Substitutions in a minibinder against TsaE

The target is the tRNA threonylcarbamoyladenosine biosynthesis protein TsaE from Thermaceae.

Target sequence: MRLLLARTLGDLEDTRALAREVLSLLPLGARVALQGPLGAGKTTFVRFLAEALGFRGRVTSPSYTLIHTYPTPEGPLVHADLYRLQDPKALLPQLFAAQEEARLLLVEWGDPETLEASFLLRLIPQGEARRAELWQVGPGQEEGV

Starting binder sequence: SELEAAADVLETYVEGVEEFGTELIRQIREGAPVRDIINTADDLEEVSEQMGKFLKALKKALQ

Folding the sequences together gives this model.
Amino acid sequence: MRLLLARTLGDLEDTRALAREVLSLLPLGARVALQGPLGAGKTTFVRFLAEALGFRGRVTSPSYTLIHTYPTPEGPLVHADLYRLQDPKALLPQLFAAQEEARLLLVEWGDPETLEASFLLRLIPQGEARRAELWQVGPGQEEGV
Amino acid sequence: SELEAAADVLETYVEGVEEFGTELIRQIREGAPVRDIINTADDLEEVSEQMGKFLKALKKALQ
Repeated sequence: MRLLLARTLGDLEDTRALAREVLSLLPLGARVALQGPLGAGKTTFVRFLAEALGFRGRVTSPSYTLIHTYPTPEGPLVHADLYRLQDPKALLPQLFAAQEEARLLLVEWGDPETLEASFLLRLIPQGEARRAELWQVGPGQEEGV
Repeated sequence: SELEAAADVLETYVEGVEEFGTELIRQIREGAPVRDIINTADDLEEVSEQMGKFLKALKKALQ
């Protein structure tokens, strides 16, 4: 994996700025795994990313729905949260069908290998702040073999 | 197994229907703000739709 950017997030405006910066680096149809402990800001990041795409509605974790699609002027934003699932394999066909026309797929608690995601965002608590890291995951075979 | 993974997905949807359904009933009976009632109804509707899509895919795979 290759580190594309790292930021320290001290407040919500830092997360909003991060979302705009990350969006500028993501190609159409990109799959992004979002990782970090509960409360690290994954859903807040999705909200600001949706805002940057022009979405003007409620963004919450799709906990029980597992998948939610936000219509944006730049195309659908597909948001999933796999926290509740032991093994997400049975969900993948439904998830990828939802993603077929998407501007982006963002998956909270996602594993880049399982999703075949090209990007990973990590949110790491550091005291009262957070470190955010955007990684590019290599194409094709991702296993450490 | 694949069947265990399917049950896991269904369990999540069923839990969502119960959670949002129970909360919606409580909100209506207690006179919660209309915005809260609408938001909970939207959540219930969405989880029901996702479950329906999953069930269609599951039935197709079993045929």

Every structure and outcome here is computed, so each is a plausible prediction that no measurement has confirmed.

1. Q: With the starting binder as the baseline, what does the charge reversal p.Asp8Lys do in its first helix?

A: Predicted affinity is about the same, and the baseline stays. Asp8 lies against target Leu85 and hydrogen-bonds to the backbone of target Gln86, whereas lysine only grazes Leu85. Salt bridges from binder Glu15 to target Arg84 and from binder Asp43 to target Arg58 also disappear, suggesting that these polar links contribute little.

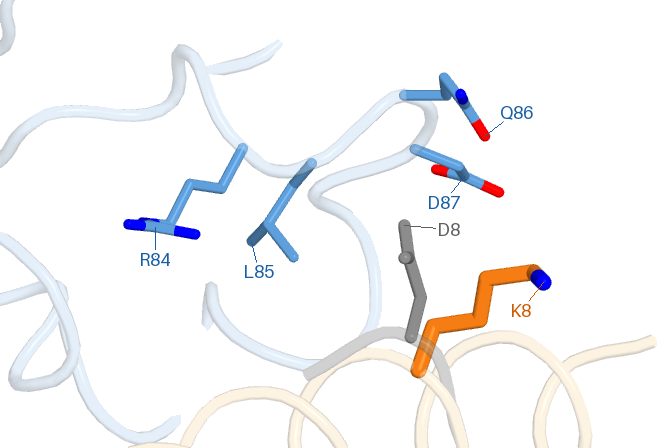
Binder p.Asp8Lys, with the old side chain in gray, the new one in orange, and target Arg84, Leu85, Gln86 and Asp87 in blue. Here and below, any dashes link polar atoms that lie close in one sampled model; only those that persist from model to model count as bonds in the text.

2. Q: How does p.Asn39Asp/p.Phe54Ile, in the second helix, fare?

A: This design is predicted to bind far worse. In the baseline, Asn39 meets target Arg58 and Phe54 meets target Ala90; afterward, the binder cannot be placed reliably. Losing the aromatic ring may matter, but the pair does not separate the two effects.

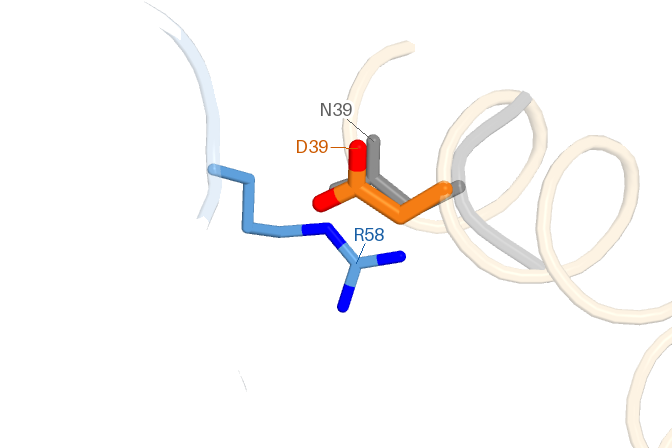
Binder p.Asn39Asp with target Arg58.

3. Q: What follows from p.Asp8Leu/p.Glu15Phe, which makes two acidic sites in the first helix hydrophobic?

A: Predicted affinity decreases. Leu8 lacks the hydrogen bond to target Gln86 and only brushes the surrounding loop. Phe15 still touches target Tyr64 but cannot form a salt bridge with target Arg84. The new side chains seem to bury too little to repay the change, though neither can be blamed alone.

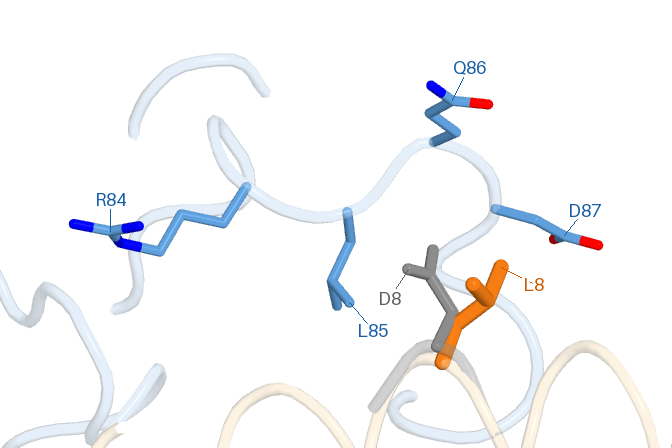
Binder p.Asp8Leu with target Arg84, Leu85, Gln86 and Asp87.

4. Q: What about p.Val9Asn, in the same helix?

A: The modelled interface deteriorates sharply. Val9 nestles against target Leu85 and Leu91, and with asparagine there is no dependable bound arrangement. A polar amide probably suits this spot poorly because leucine side chains cannot replace the hydrogen bonds it makes with water.

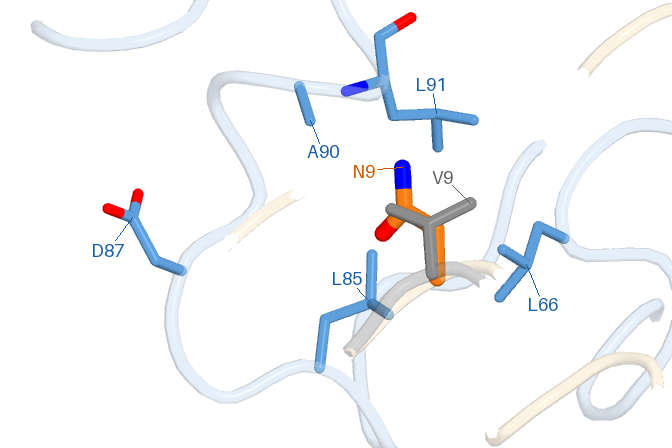
Binder p.Val9Asn with target Leu66, Leu85, Asp87, Ala90 and Leu91.

5. Q: How does the second helix take p.Val47Tyr?

A: The substitution is predicted to be harmful. Tyrosine keeps valine's contacts with target Tyr64 and Thr65 and adds a hydrogen bond to the Tyr64 backbone, but binder Glu46 loses touch with Thr65. The large ring may disturb neighbouring packing by more than the new bond is worth.

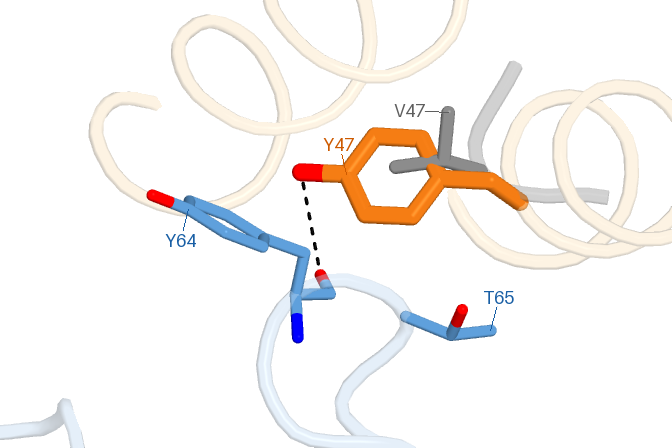
Binder p.Val47Tyr with target Tyr64 and Thr65.

6. Q: What happens with p.Asp8Ala/p.Val9Ala, at adjacent sites in the first helix?

A: Predicted affinity decreases greatly. The original residues grip target Leu85, Gln86 and Leu91, while the alanine design finds no convincing placement. Since position 8 tolerates lysine and position 9 is sensitive to asparagine, shrinking Val9 is the likelier cause, although it is not isolated here.

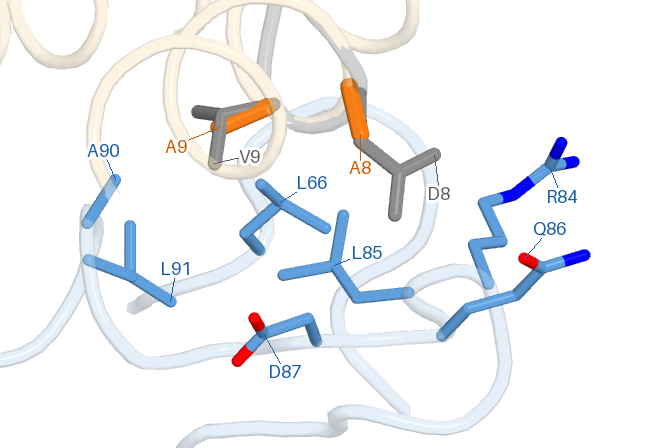
Binder p.Asp8Ala/p.Val9Ala with target residues including Leu85, Gln86 and Leu91.

7. Q: Further along that helix, what comes of p.Thr12Ser/p.Gly16Glu?

A: The pair is predicted to be very harmful. Thr12 sits among target Tyr64, Leu66 and Arg84, and Gly16 just reaches Tyr64. The altered binder's position is too uncertain to read contacts from. Serine may give up a useful methyl group, glutamate may crowd the target's tyrosine, or both.

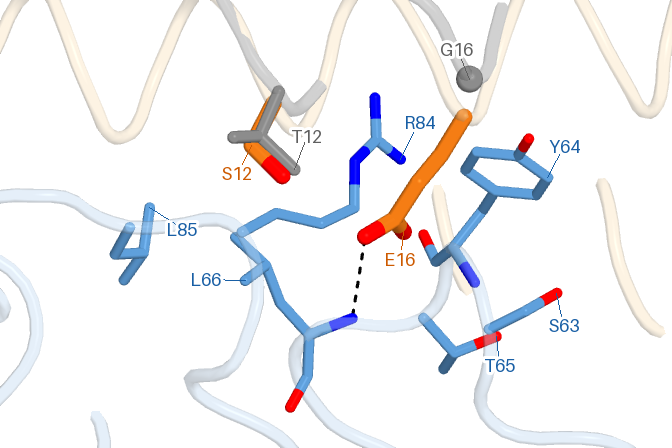
Binder p.Thr12Ser/p.Gly16Glu with target residues including Tyr64, Leu66 and Arg84.

8. Q: What is the effect of p.Tyr13Ser, also in the first helix?

A: The design is predicted to bind much worse. Tyr13 covers target Thr65 and Leu66 and hydrogen-bonds to target Gln94; with serine, no trustworthy complex emerges. Serine retains a hydroxyl but presumably lacks the reach and surface to stand in for the ring.

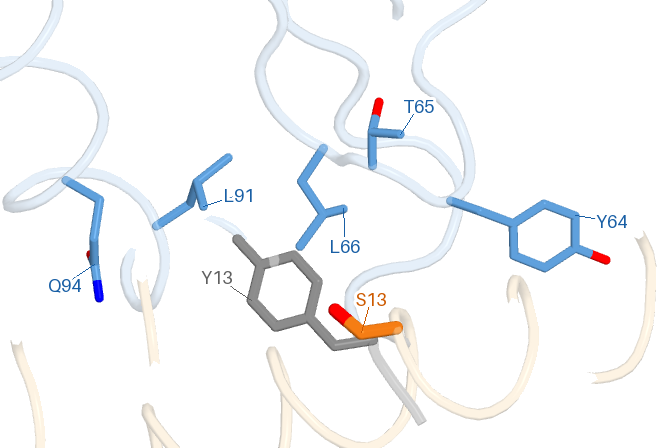
Binder p.Tyr13Ser with target Tyr64, Thr65, Leu66, Leu91 and Gln94.

9. Q: Where does p.Glu46Ile, in the second helix, leave the design?

A: The modelled interface improves greatly, and this becomes the baseline. Both side chains rest against target Thr65 and His68. Isoleucine gives up glutamate's hydrogen bond to His68, and binder Val47 loses contact with target Tyr64. A likely explanation is that isoleucine covers this patch without the cost of stripping water from a charged group.

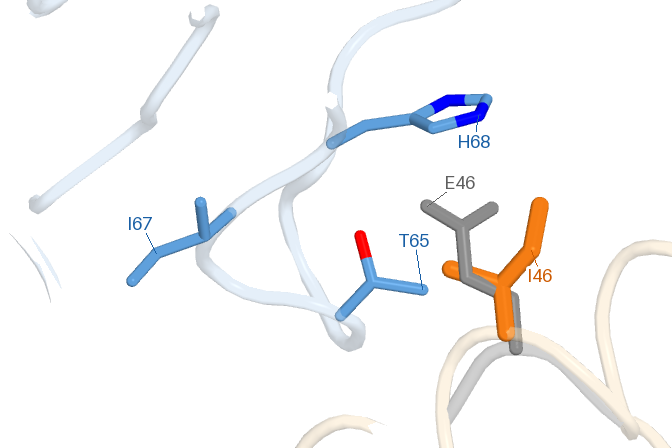
Binder p.Glu46Ile with target Thr65, Ile67 and His68.

10. Q: What does p.Ala5Lys do near the start of the first helix?

A: Predicted affinity decreases. Lysine keeps alanine's contact with target Asp87 and forms a salt bridge with it, but also comes close to target Lys89. Repulsion between the positive charges may outweigh the attraction.

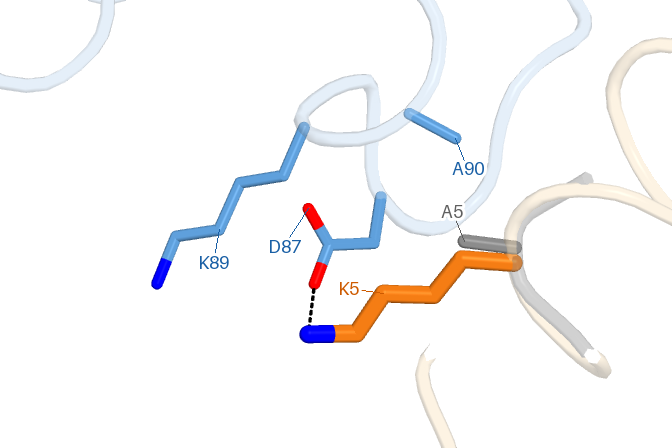
Binder p.Ala5Lys with target Asp87, Lys89 and Ala90.

11. Q: Back in the second helix, how does p.Ile46Val compare?

A: It is predicted to be harmless, with no clear gain, so Ile46 stays. Valine touches target Thr65 and His68 just as isoleucine does. A compact, branched hydrophobic side chain appears sufficient, even with one carbon fewer.

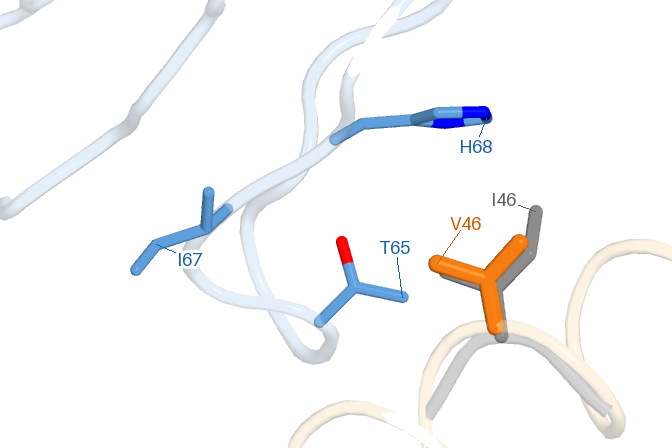
Binder p.Ile46Val with target Thr65, Ile67 and His68.

12. Q: What does reversing a charge at the tip of the first helix, p.Glu2Lys, do?

A: Predicted affinity is essentially unchanged, and Glu2 is retained. Either residue only skims target Ala90, which probably leaves its charge facing water with little influence on the interface.

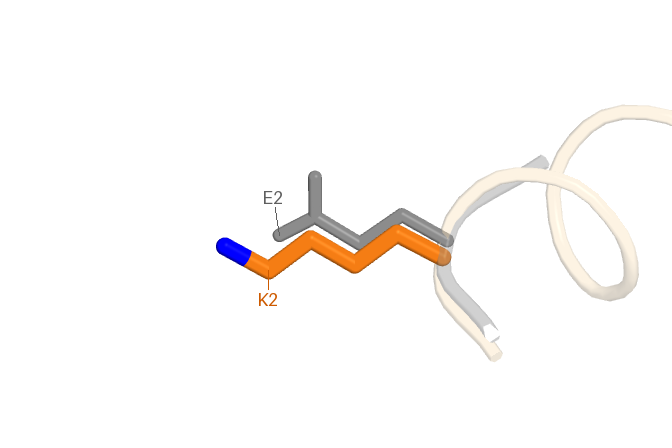
Binder p.Glu2Lys, with no target residue near enough to be drawn.

13. Q: And an aromatic side chain in the second helix, p.Ile46Trp?

A: This design is predicted to bind far worse. Tryptophan keeps the contacts with target Thr65 and His68, reaches target Thr69, and hydrogen-bonds to His68 and the backbone of target Ile67. Binder Gln50, however, no longer rests on Ile67. The contacts alone do not explain so large a loss; the bulky ring may strain the fit.

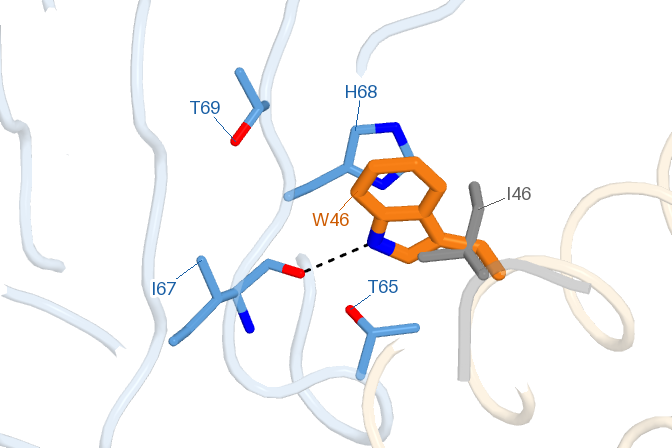
Binder p.Ile46Trp with target Thr65, Ile67, His68 and Thr69.

14. Q: What results from p.Phe20Leu/p.Asn39Tyr, one substitution in each helix?

A: The modelled interface deteriorates severely. Phe20 leans on target Tyr64, but leucine makes no lasting contact, while Tyr39 preserves asparagine's contact with target Arg58. Binder Glu15 also leaves Tyr64 as binder Val47 regains it, and binder Tyr13 loses its hydrogen bond to target Gln94. Disturbed packing around Tyr64 is a plausible cause, though neither substitution is tested alone.

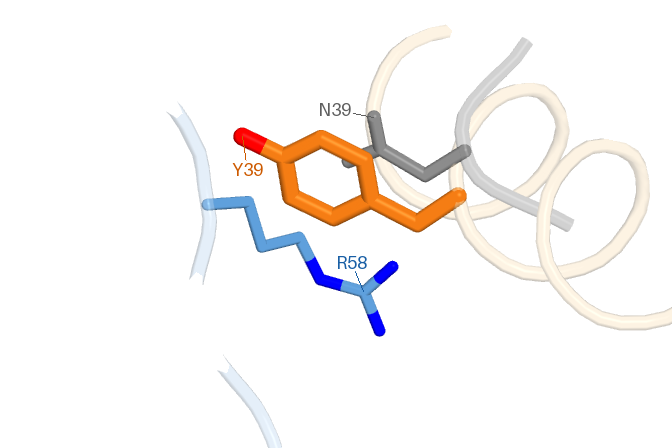
Binder p.Asn39Tyr with target Arg58.

15. Q: How does p.Ala57His, late in the second helix, turn out?

A: Predicted affinity increases, and His57 joins Ile46 in the baseline. Alanine has no consistent partner, whereas histidine lies against Pro93 and Gln94 on a target helix. Binder Lys53 now meets Gln94 too. The ring seems to extend the interface over surface that a methyl group cannot reach.

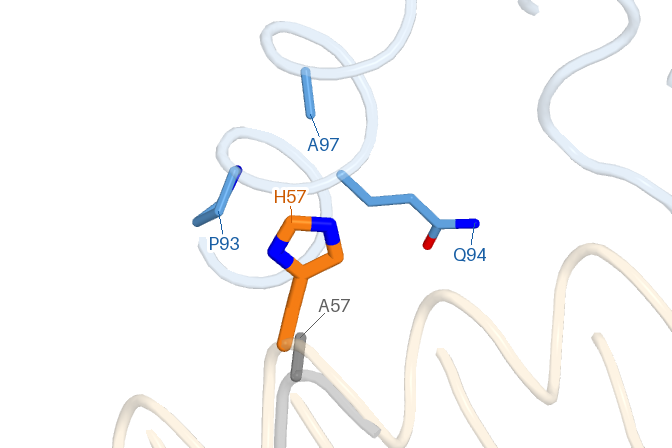
Binder p.Ala57His with target Pro93, Gln94 and Ala97.

16. Q: One helical turn earlier, what does p.Lys53Leu do?

A: The design is predicted to bind about equally well, so the baseline keeps Lys53. Both residues contact target Gln94, suggesting that a hydrocarbon stretch serves here with or without a charge.

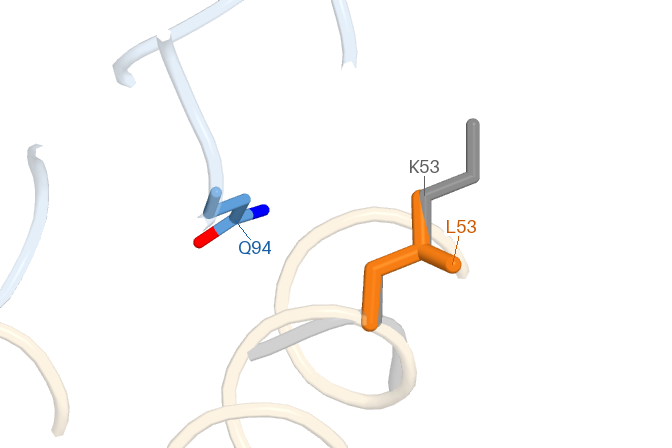
Binder p.Lys53Leu with target Gln94.

17. Q: What about p.Glu19Asn, in the first helix?

A: Predicted affinity holds roughly steady, and Glu19 remains. Glutamate lies alongside target Tyr64, while asparagine hydrogen-bonds to it. One modest interaction apparently replaces another.

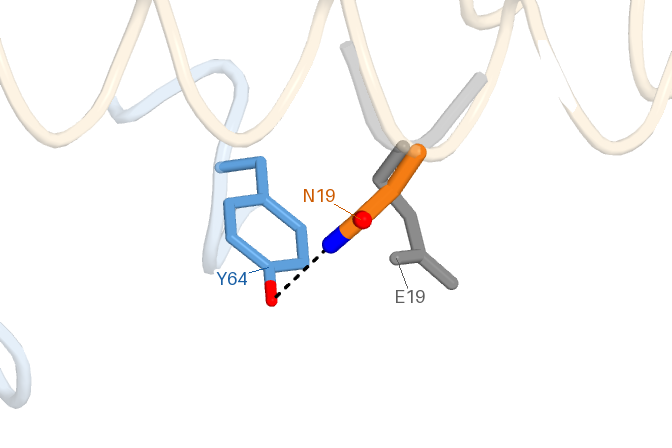
Binder p.Glu19Asn with target Tyr64.

18. Q: How does the second helix respond to p.Phe54Lys?

A: The substitution is predicted to be highly harmful. Phenylalanine's contact with target Ala90 gives way to a glancing touch on target Gln94, and binder Val9 separates from target Leu85 and Leu91. New polar links, including binder Glu15 to target Arg84, do not compensate. The ring probably supports a hydrophobic cluster that a charged side chain disrupts.

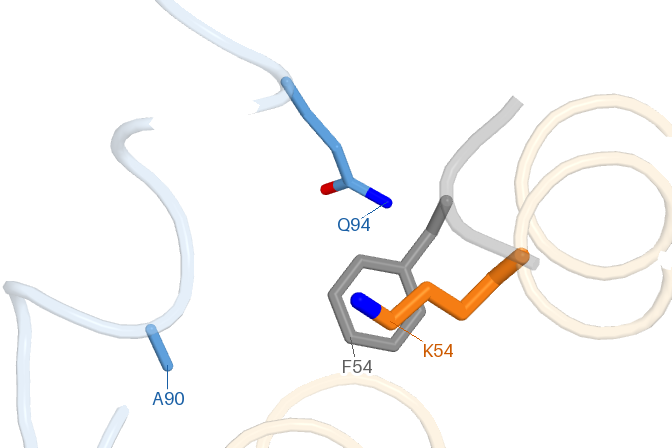
Binder p.Phe54Lys with target Ala90 and Gln94.

19. Q: What comes of p.Glu2Tyr/p.Val47Leu, which alters both helices?

A: The design is predicted to bind better, and both substitutions enter the baseline. Tyr2 settles on target Ala90, which glutamate scarcely reaches, and Leu47 spans target Tyr64 and Thr65, where valine meets only Thr65. Binder Phe54 gains target Leu91 and binder Glu15 pairs with target Arg84, although binder Asp8 and Tyr13 lose hydrogen bonds. Broader packing may explain the gain, but the credit cannot be divided between the substitutions.

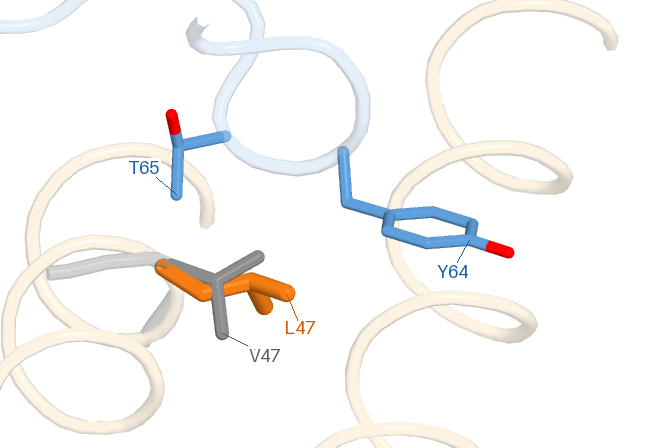
Binder p.Val47Leu with target Tyr64 and Thr65.

The best design overall carries p.Glu2Tyr/p.Glu46Ile/p.Val47Leu/p.Ala57His. It is predicted to bind far better than the starting binder, and its interface is modelled with confidence.

Final binder sequence: SYLEAAADVLETYVEGVEEFGTELIRQIREGAPVRDIINTADDLEILSEQMGKFLKHLKKALQ

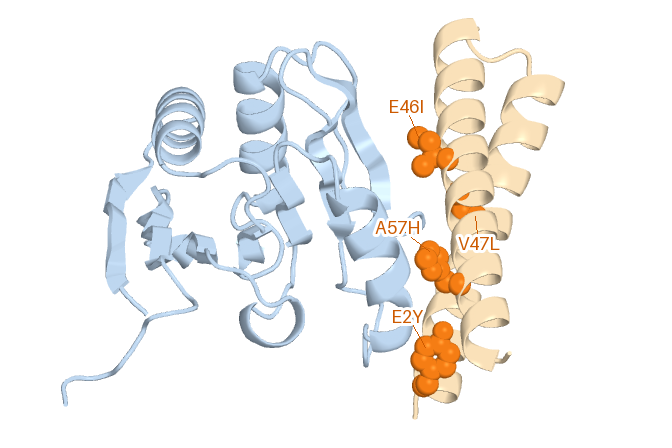
The whole final complex, with the target in pale blue, the binder in pale orange, and side chains that differ from the start as orange spheres.

What, then, does this target want from a binder? The predictions favor well-fitted, largely nonpolar packing on two neighbouring patches. Around target Leu85, Ala90 and Leu91, they favor hydrophobic binder residues, Val9 and Phe54. Along target Tyr64 to His68, they favor the ring of binder Tyr13 and a compact isoleucine or valine at position 46. Binder His57 usefully extends the interface to target Pro93 and Gln94. Support for binder Tyr2, Thr12, Gly16, Phe20 and Leu47 comes only from paired substitutions, while positions 8, 19 and 53 allow some variation.

The predictions argue against a polar side chain at binder position 9, a small one at 13, lysine at 5 or 54, and bulky aromatics at 46 or 47. They reward a side chain of fitting size and polarity more consistently than an added hydrogen bond or salt bridge.